# An antibody Fv against an archaeal Toprim domain-containing protein

The binder covered a largely helical surface of an archaeal Toprim domain-containing protein. This surface joined the N-terminal helix to a later helix bearing both acidic and hydrophobic side chains, with a strand and short loops at its edges.

Target sequence: MNDEKFLSLLDSLIEINENTPVIVEGIRDEKALRKIGLKGKIIIFNRGKSLYDFSEIISNLYNEVIILFDNDRRGRYLTRYVSRILESKGVRVNLEYRDFIFSMLEMKGIEEISTFYEESIERRINGKRRRMQ

Starting Fv: VH: EVQLVESGGGLVQPGGSLRLSCAASGFTIRGYWIHWVRQAPGKGLEWVAYISLGVRLKSYADSVKGRFTISADTSKNTAYLQMNSLRAEDTAVYYCARNLSSRVLALAYWGQGTLVTVSS VL: DIQMTQSPSSLSASVGDRVTITCRASQSVRSNLAWYQQKPGKAPKLLIYSASSLQSGVPSRFSGSRSGTDFTLTISSLQPEDFATYYCQQSWSSSYTFGQGTKVEIK

Predicted starting complex, target first:
């Protein structure tokens, strides 16, 4: 039961992603999220577009998005600006998964999430073996 | 500014039911974690339940699991604790509380509490 | 559930004393630990969050520290308004477990 809250959060994220896109900084972030079981839409920030143009494209496609940019200076900058633009265009921006993940873990980048997940799953398996024995 | 006001406490017989309300003002409950914490007369603090609408999670203490249900109504900016199958040991002051910020889960804002007495 | 064990359960001290209260978690809660002060008939008041961060409006004589699963609340020079009951609480697991409390009384 050590990481029950974190694993429940990830299960919630997997479920909401079925119908809500998750926005990340790069391909490594997407790969980490797929590894933990996300199967829905994941949008990688396009560095070839302005923040406004990127956000406008998103606003034409979705009414709600989940932002999972990294917890470094650039990731916080992107979070602030993309959120502001999307909200001004009527898109509900969910930052709660990002905030919860970074409040619980000493993690800087979303790409690290698969390592934390694997460690948590391993602890759960070991707990079940002890109860069965 | 940030304010939590509990209501719905009272005297109830064992086996009875009661619904507590936590009316929030100065913030929108969707962005925060709302907790119920209780304190039996002369005893310490006992966490009861939380709800987070933003990440769609609820959790309950083992002592109340299956008997209590936490919920929220965003249109009224209010959280609820439905308490069923009440027992004498559920007698306590019930506080609602909110986390400090979106990034900090410590309970920074508390209501003044509502007394629930479960007695024959 | 993660058990939070506070010690001592009570203590007597004089104004000006350095007071130390400890809280031990039964397993790692990382730095997701808070300290609260409660006076009779009042709701708890947050003092310290994230093991060592001082809440806004709390006097600097209060401090918190962590060593592994052991957490300490220190009051560097006890004041008359500090006589109260103190609780630790972990927010790491899905159960937000409190310690049993430490009553600080006037000697």
């Amino acid at each position: 039961m050590n990481d029950e809250k974190f694993l429940s959060l990830l299960d919630s994220l997997i479920e909401i992603n079925e119908n809500t896109p998750v926005i990340v900084e790069g391909i490594r972030d997407e790969k980490a999220l797929r590894k933990i079981g996300l199967k829905g839409k994941i949008i990688i920030f396009n560095r070839g577009k302005s923040l406004y143009d990127f956000s406008e494209i998103i606003s034409n496609l979705y009414n709600e998005v989940i932002i999972l940019f990294d917890n470094d200076r650039r990731g916080r900058y992107l979070t602030r600006y993309v959120s502001r633009i999307l909200e001004s265009k009527g898109v509900r921006v969910n930052l709660e998964y990002r905030d919860f993940i970074f409040s619980m873990l000493e993690m800087k980048g979303i790409e690290e999430i698969s390592t934390f997940y694997e460690e948590s799953i391993e602890r759960r398996i070991n707990g079940k073996r002890r109860r069965m024995q | 500014e940030v304010q939590l006001v509990e209501s719905g406490g009272g005297l109830v017989q064992p086996g009875g039911s009661l619904r507590l309300s936590c009316a929030a003002s100065g913030f929108t409950i969707r962005g925060y974690w709302i907790h119920w914490v209780r304190q039996a007369p002369g005893k310490g603090l006992e966490w009861v339940a939380y709800i987070s609408l933003g990440v769609r999670l609820k959790s309950y203490a083992d002592s109340v699991k299956g008997r209590f249900t936490i919920s929220a109504d965003t249109s009224k900016n209010t959280a609820y604790l439905q308490m069923n199958s009440l027992r004498a040991e559920d007698t306590a002051v019930y506080y609602c509380a909110r986390n400090l910020s979106s990034r900090v889960l410590a309970l920074a804002y508390w209501g003044q509490g509502t007394l629930v007495t479960v007695s024959s | 559930d993660i058990q939070m064990t506070q010690s001592p359960s009570s203590l007597s001290a004089s104004v000006g004393d350095r007071v130390t209260i400890t809280c031990r978690a039964s397993q790692s809660v990382r730095s997701n630990l808070a300290w609260y002060q409660q006076k009779p008939g009042k709701a708890p008041k947050l003092l310290i969050y994230s093991a060592s961060s001082l809440q806004s409006g709390v006097p600097s004589r209060f401090s918190g520290s962590r060593s592994g699963t052991d957490f300490t609340l220190t009051i560097s020079s006890l004041q008359p308004e500090d006589f109260a009951t103190y609780y630790c609480q972990q927010s790491w697991s899905s159960s937000y477990t409190f310690g049993q409390g430490t009553k600080v009384e006037i000697k």

All structures and binding outcomes described here came from computation rather than experiment. Residues are numbered sequentially along each chain, and those without a VH or VL label belong to the target. Each candidate was built on and compared with the reference, the best design up to that point.

## The Asp99 patch and surrounding loops

VH R103F seemed to diminish predicted affinity. In CDR-H3, VH Arg103 had formed a salt bridge with target Asp99 and a hydrogen bond to Asn71, although it lay near the like-charged Arg98. Phenylalanine can supply neither bond, which may have mattered here, but the candidate could not be placed reliably.

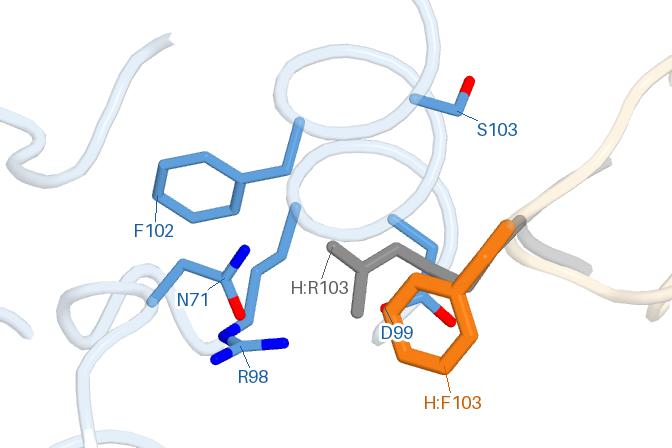
VH R103F near target Asn71, Arg98 and Asp99, with the old side chain gray, the new one orange and target residues blue. Throughout, dashed lines are the polar contacts of just the one model drawn; the discussion ignores those that don't recur across predictions.

With VH G54A and VL S94A, the binder was predicted to engage the target far less readily. The backbone of VH Gly54 in CDR-H2 had hydrogen-bonded to Asn94, while VL Ser94 in CDR-L3 had bonded to Glu4 and rested against Lys5. The mutations added a methyl group and removed a hydroxyl, respectively, and no dependable model emerged to separate their effects.

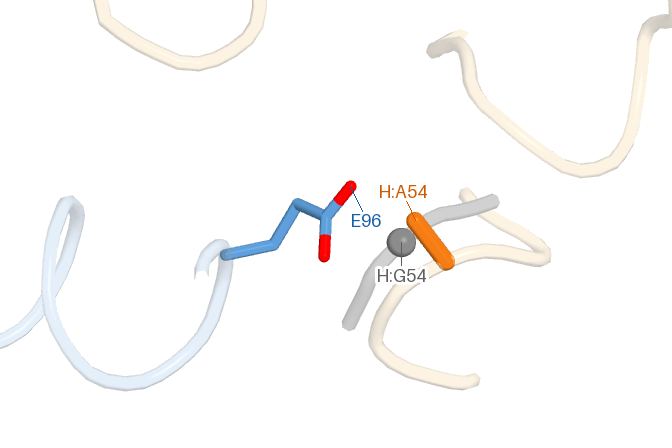
VH G54A beside target Glu96.

The candidate carrying VH R103E and VL S94W was classified as affinity-reducing in the prediction. It reversed the charge facing Asp99 and put a bulky indole where a small hydroxyl had met Glu4. Either could have been unfavorable, and the binding geometry was unresolved.

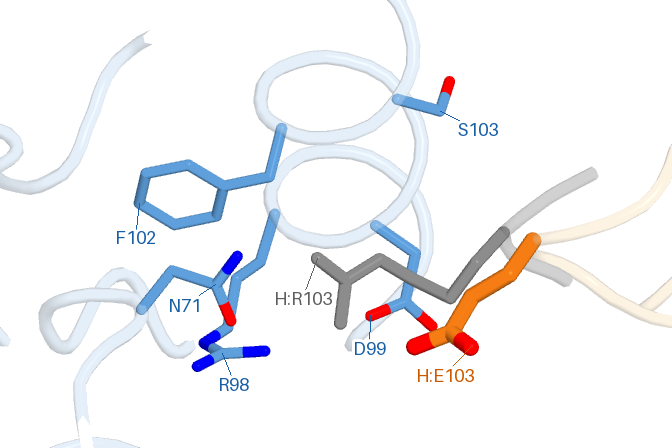
VH R103E with target Asn71, Arg98 and Asp99.

VH R103V with VL R30F appeared to lower computed affinity sharply. Valine could not reproduce the arginine's bonds to Asp99 and Asn71. Replacing VL Arg30 in CDR-L1 removed a positive charge near target Arg123, but any relief this offered did not rescue the pair, whose position on the target was uncertain.

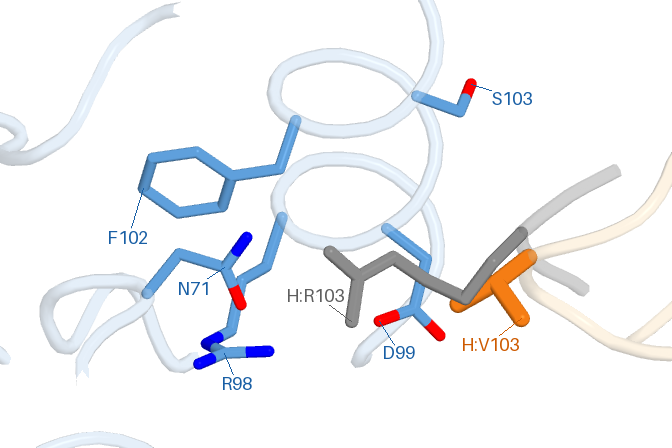
VH R103V among target Asn71, Arg98 and Asp99.

## CDR-H2, CDR-H3 and the groove between the helices

Bearing VH Y50F/V55Y, the binder was expected to bind much less readily. VH Tyr50 had only grazed Lys5, whereas VH Val55 had nestled against Leu9, Glu96 and Tyr97, its backbone bonded to Ser12. A tyrosine may have been too large for that space, although the candidate gave no trustworthy pose and neither mutation was tested alone.

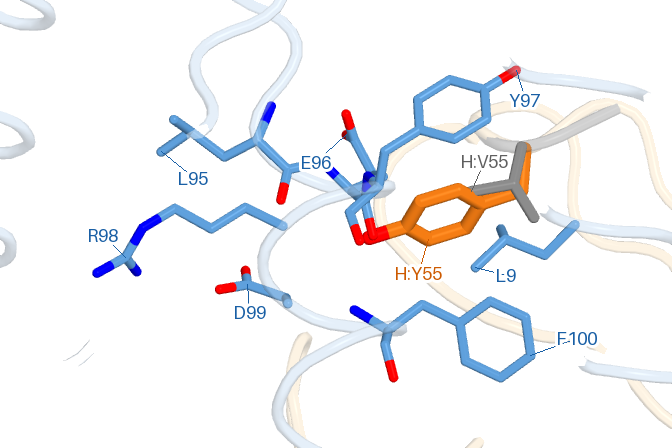
VH V55Y laid onto the earlier design's pose, with target Leu9, Glu96, Tyr97 and Phe100.

VH G31V/R103Y fell into the predicted affinity-reducing class. VH Gly31 in CDR-H1 had made only glancing contact with Glu96, and valine added branched bulk there. Tyrosine offered a hydroxyl but no charge to pair with Asp99. The new contacts could not be established.

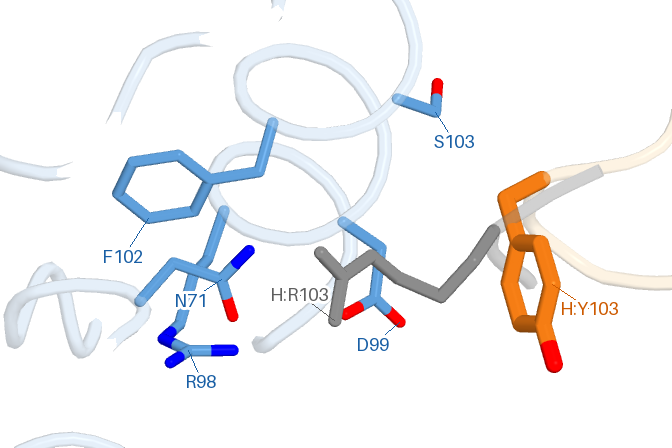
VH R103Y alongside target Asn71, Arg98 and Asp99.

VH G54A alone seemed to weaken modelled affinity. Alanine retains the backbone groups that bonded to Asn94, so the cost may have come from crowding or from a loop conformation that suits glycine; no reliable structure settled this. The loss was smaller than when VL S94A accompanied it, suggesting that the VL mutation had added to the earlier penalty.

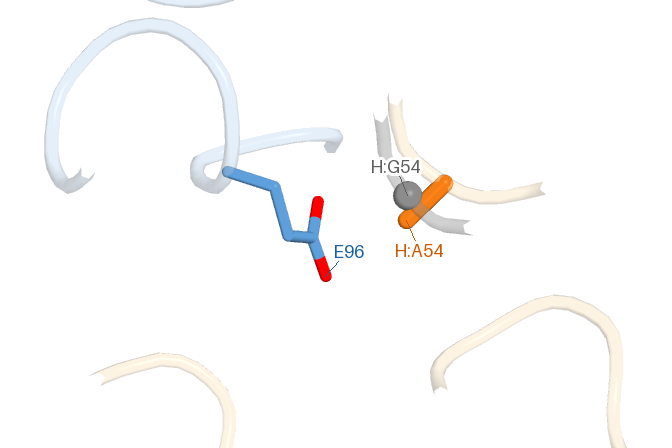
VH G54A and the nearby target Glu96.

With VH L105Q, the binder was predicted to bind more readily, and this candidate became the reference. VH Leu105 in CDR-H3 had lain against Phe100, but the glutamine kept no persistent target contact, and the bond from VH Arg103 to Asn71 also disappeared. The contacts therefore did not explain the gain. A polar side chain may simply have suited a partly exposed loop position.

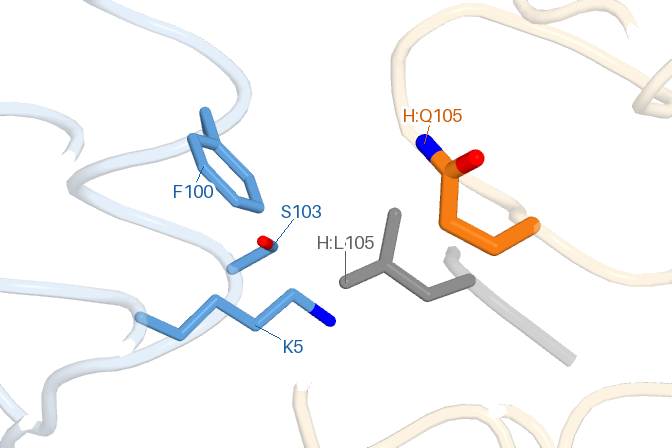
VH L105Q near target Lys5, Phe100 and Ser103.

## The N-terminal helix and its flanks

VH L57F with VL W92R was classified as strongly affinity-reducing by computation. VH Leu57 had packed against Ser8 and Leu9. In the reference, VL Trp92 had covered Met1, Asn2 and Met104, with a backbone bond to Lys5. Arginine would exchange that broad aromatic surface for a positive charge near the lysine, and phenylalanine might fit poorly against the helix. Neither idea could be checked, as the pose was ill-defined.

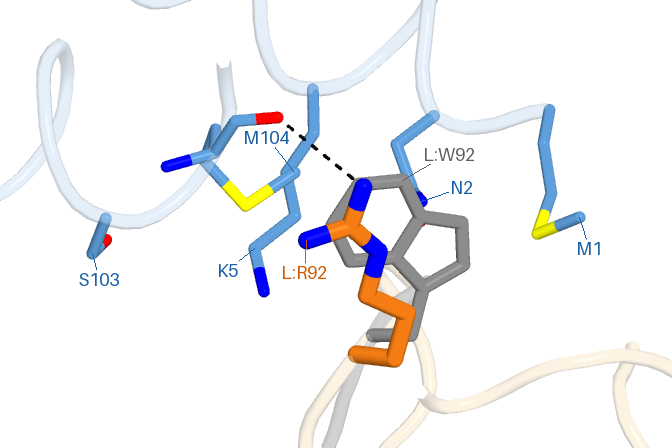
VL W92R with target Met1, Asn2, Lys5 and Met104.

VH V55A with VL S94T seemed to reduce predicted affinity greatly. VL Ser94 now only brushed Asn2, Glu4 and Lys5, while VH Val55 still sat against Leu9, Glu96 and Tyr97. No firm model was obtained. Taken with the tyrosine candidate, the result was consistent with a site sized for valine, though a second mutation was present each time.

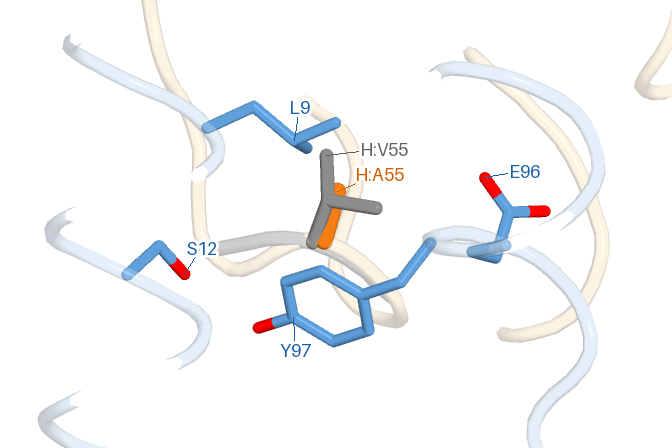
VH V55A facing target Leu9, Ser12, Glu96 and Tyr97.

Carrying VH S102A and VL Y96D, the binder was expected to engage the target more readily, and both mutations passed into the new reference. VH Ala102 still touched Asp99 but lacked the serine's hydrogen bond. In CDR-L3, VL Asp96 replaced a hydrogen bond to Lys5 with a salt bridge, a plausible but not isolated source of the gain.

The pose also shifted. VH Tyr50 came to pack on Lys5 and VL Ile2 on Asn2, and VH Arg103 regained its bond to Asn71. VL Trp92 gave up its contact with Met1 and its backbone bond to Lys5.

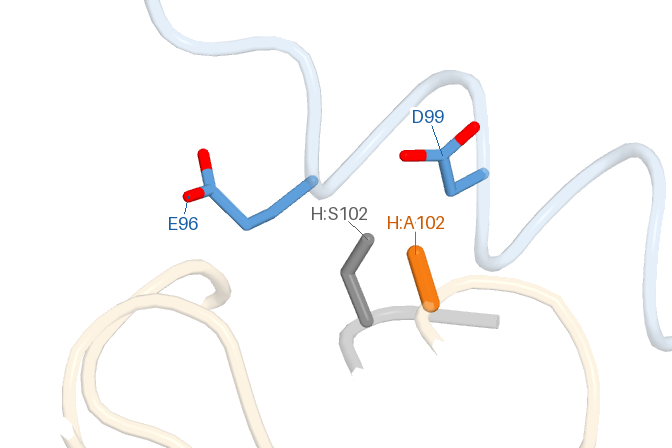
VH S102A beside target Glu96 and Asp99.

The predicted classification of VH G31D/R56S with VL S31D was strongly affinity-reducing. Serine was probably too short to preserve the packing of VH Arg56 against Ile16. The aspartates replaced residues that had skimmed Glu96 on the VH side and Glu106 on the VL side, so each risked repulsion. These remained inferences, since the complex could not be modelled with confidence.

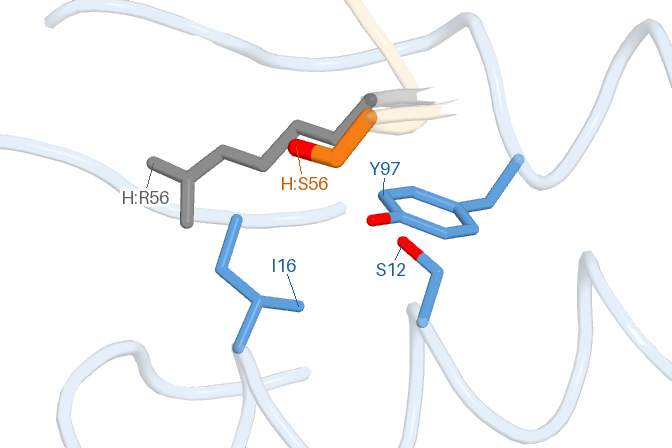
VH R56S near target Ser12, Ile16 and Tyr97.

## CDR-H3 and the VL edge

VH R103E with VL S94D appeared to diminish computed affinity. VH Arg103 had been bonded to Asn71 and Asp99 and had also packed on Phe102 and Ser103. The glutamate retained only contact with Asp99, now between like charges. VL Asp94 lay against Glu4 and Lys5 without the serine's hydrogen bond to the Lys5 backbone. Both sites thus lost polar bonds and brought acids close together, and either could have contributed.

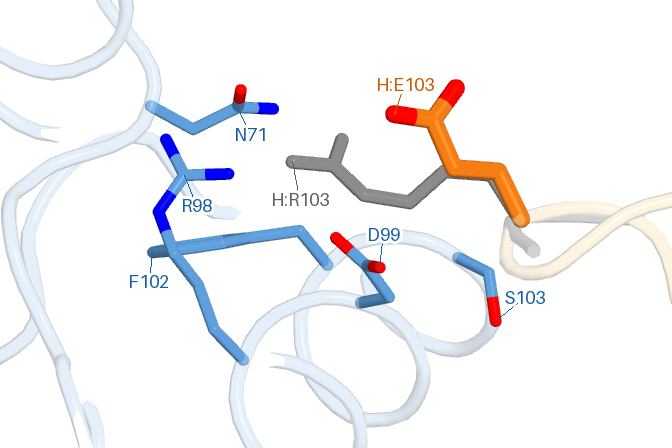
VH R103E next to target Asn71, Arg98, Asp99, Phe102 and Ser103.

With VH R103N and VL R30F/S94E, the binder was predicted to bind less readily. VH Asn103 merely packed on Asp99. VL Phe30 replaced an unfavorable approach to Arg123 with contact on target Leu105. VL Glu94 lay along Glu4 and Lys5, trading the bond to the Lys5 backbone for one to Ser8. Elsewhere, VH Gln105 reached Phe100, and VL Ser93 took over from VL Trp92 against Asn2. The new contacts apparently did not offset the losses.

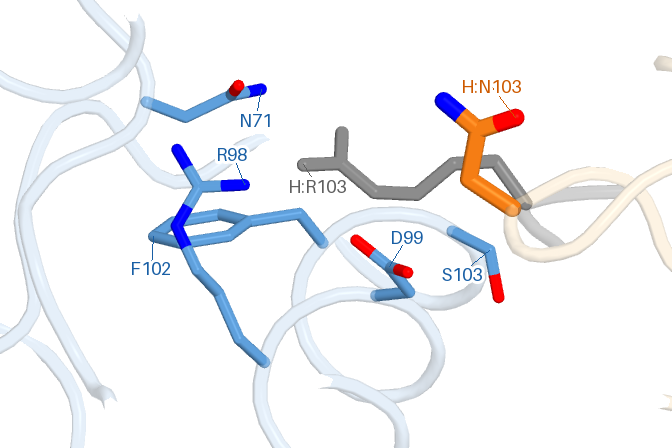
VH R103N with target Asn71, Arg98 and Asp99.

VH L100P/A102S/R103E was classified as affinity-enhancing in the prediction and became the reference. VH Ser102 restored the hydrogen bond to Asp99, and VH Gln105 settled against Phe100, while VL Gln27 left Asn2. Neither leucine nor proline at VH position 100 made lasting target contact, but proline restricts the backbone and may have steadied CDR-H3.

VH Glu103 again gave up the arginine's bonds and sat near the like-charged Asp99, so its contacts did not account for the gain. It may have been tolerated because of the accompanying mutations, or because VL Ser94 was intact, unlike in the earlier glutamate candidates. No single mutation could be credited.

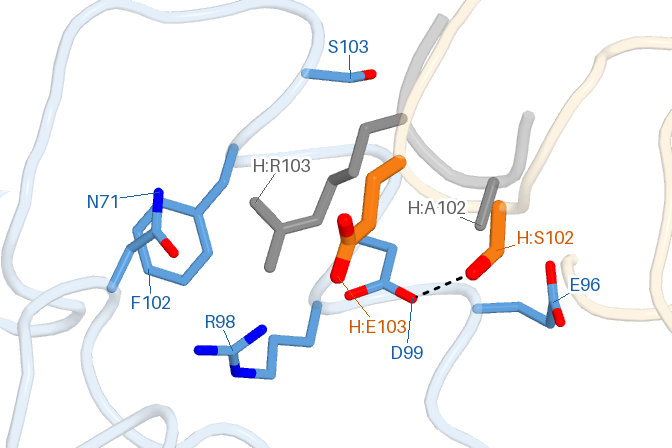
VH A102S/R103E with target Asn71, Glu96, Arg98 and Asp99.

VH R30K/S102Y with VL N32G seemed to lower modelled affinity markedly. VH Lys30 stayed near Arg92, leaving that like-charge pairing in place. VH Tyr102 spread over Glu96, Asp99 and Phe100 but lost the hydrogen bond to Asp99. VL Asn32 had packed on Met104 and bonded to its backbone, and glycine did neither. VL Ser94 also exchanged its bond to Lys5 for packing, while VL Gln27 returned to Asn2. Added contact surface apparently compensated poorly for the lost hydrogen bonds.

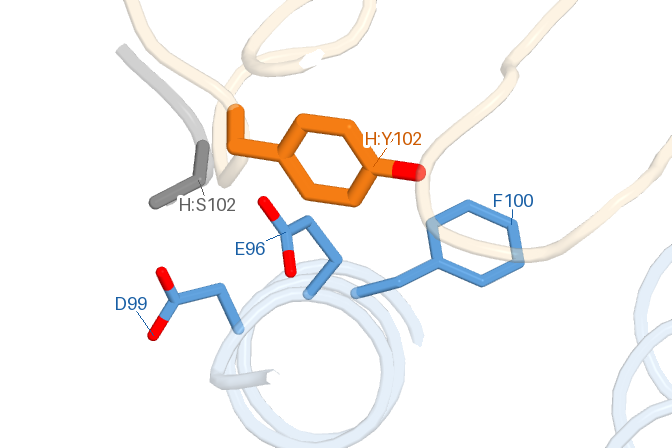
VH S102Y against target Glu96, Asp99 and Phe100.

Given VH W33Y/Q105L and VL W92D, the binder was expected to bind far less readily. VH Trp33 had spanned Lys5 and Phe100, and VH Gln105 had also touched Phe100. VL Trp92 had hydrogen-bonded to Asp3 and the Asn2 backbone while covering Asp3, Met104 and Leu105. The candidate shrank both aromatic residues, placed an acid near Asp3 and reversed a previously favorable mutation. With no credible pose, the loss could not be apportioned.

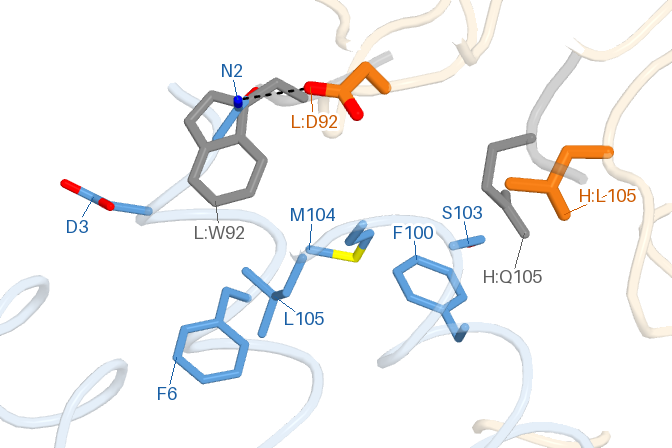
VL W92D and VH Q105L with target Asn2, Asp3, Phe100, Met104 and Leu105.

## The interface as a whole

The best design carried VH L100P/R103E/L105Q and VL Y96D. It was predicted to bind far better than the starting Fv, and its interface was modelled with confidence.

Final Fv: VH: EVQLVESGGGLVQPGGSLRLSCAASGFTIRGYWIHWVRQAPGKGLEWVAYISLGVRLKSYADSVKGRFTISADTSKNTAYLQMNSLRAEDTAVYYCARNPSSEVQALAYWGQGTLVTVSS VL: DIQMTQSPSSLSASVGDRVTITCRASQSVRSNLAWYQQKPGKAPKLLIYSASSLQSGVPSRFSGSRSGTDFTLTISSLQPEDFATYYCQQSWSSSDTFGQGTKVEIK

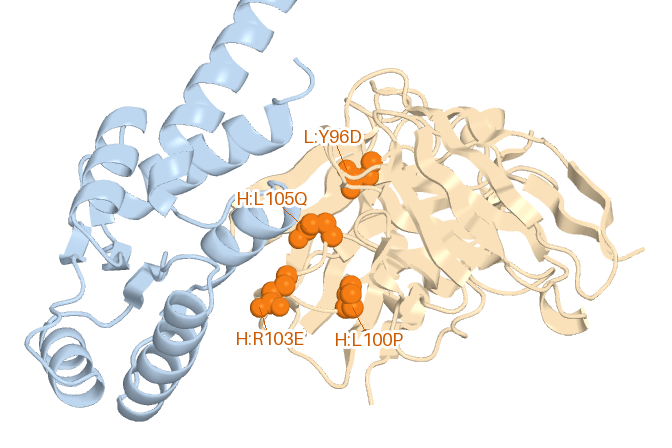
The final complex, with the target pale blue, the binder pale orange and side chains that differ from the start as orange spheres.

The predictions favored a binder that surrounded target Lys5, with an acid at VL 96, aromatic packing from VH Trp33 and VH Tyr50, and a small hydroxyl at VL 94. Along CDR-H2, they favored glycine at VH 54, valine at VH 55 against Leu9 and Tyr97, and enough reach at VH 56 and VH 57 to cover Ile16 and Leu9. The Met104 region was best served by VL Trp92 and VL Asn32. In CDR-H3, the preferred combination was proline at VH 100, serine at VH 102 bonded to Asp99, and glutamine at VH 105.

Candidates that resized VH Val55, replaced either tryptophan or VL Ser94, or added acids near Glu96 and Glu106 were all disfavored, although these mutations always came with others. VH Gly54 was sensitive even to alanine alone. Replacing VH Arg103 was favored only as glutamate together with VH Pro100 and VH Ser102, so the predictions supported keeping that combination together and gave no general case for placing an acid beside Asp99.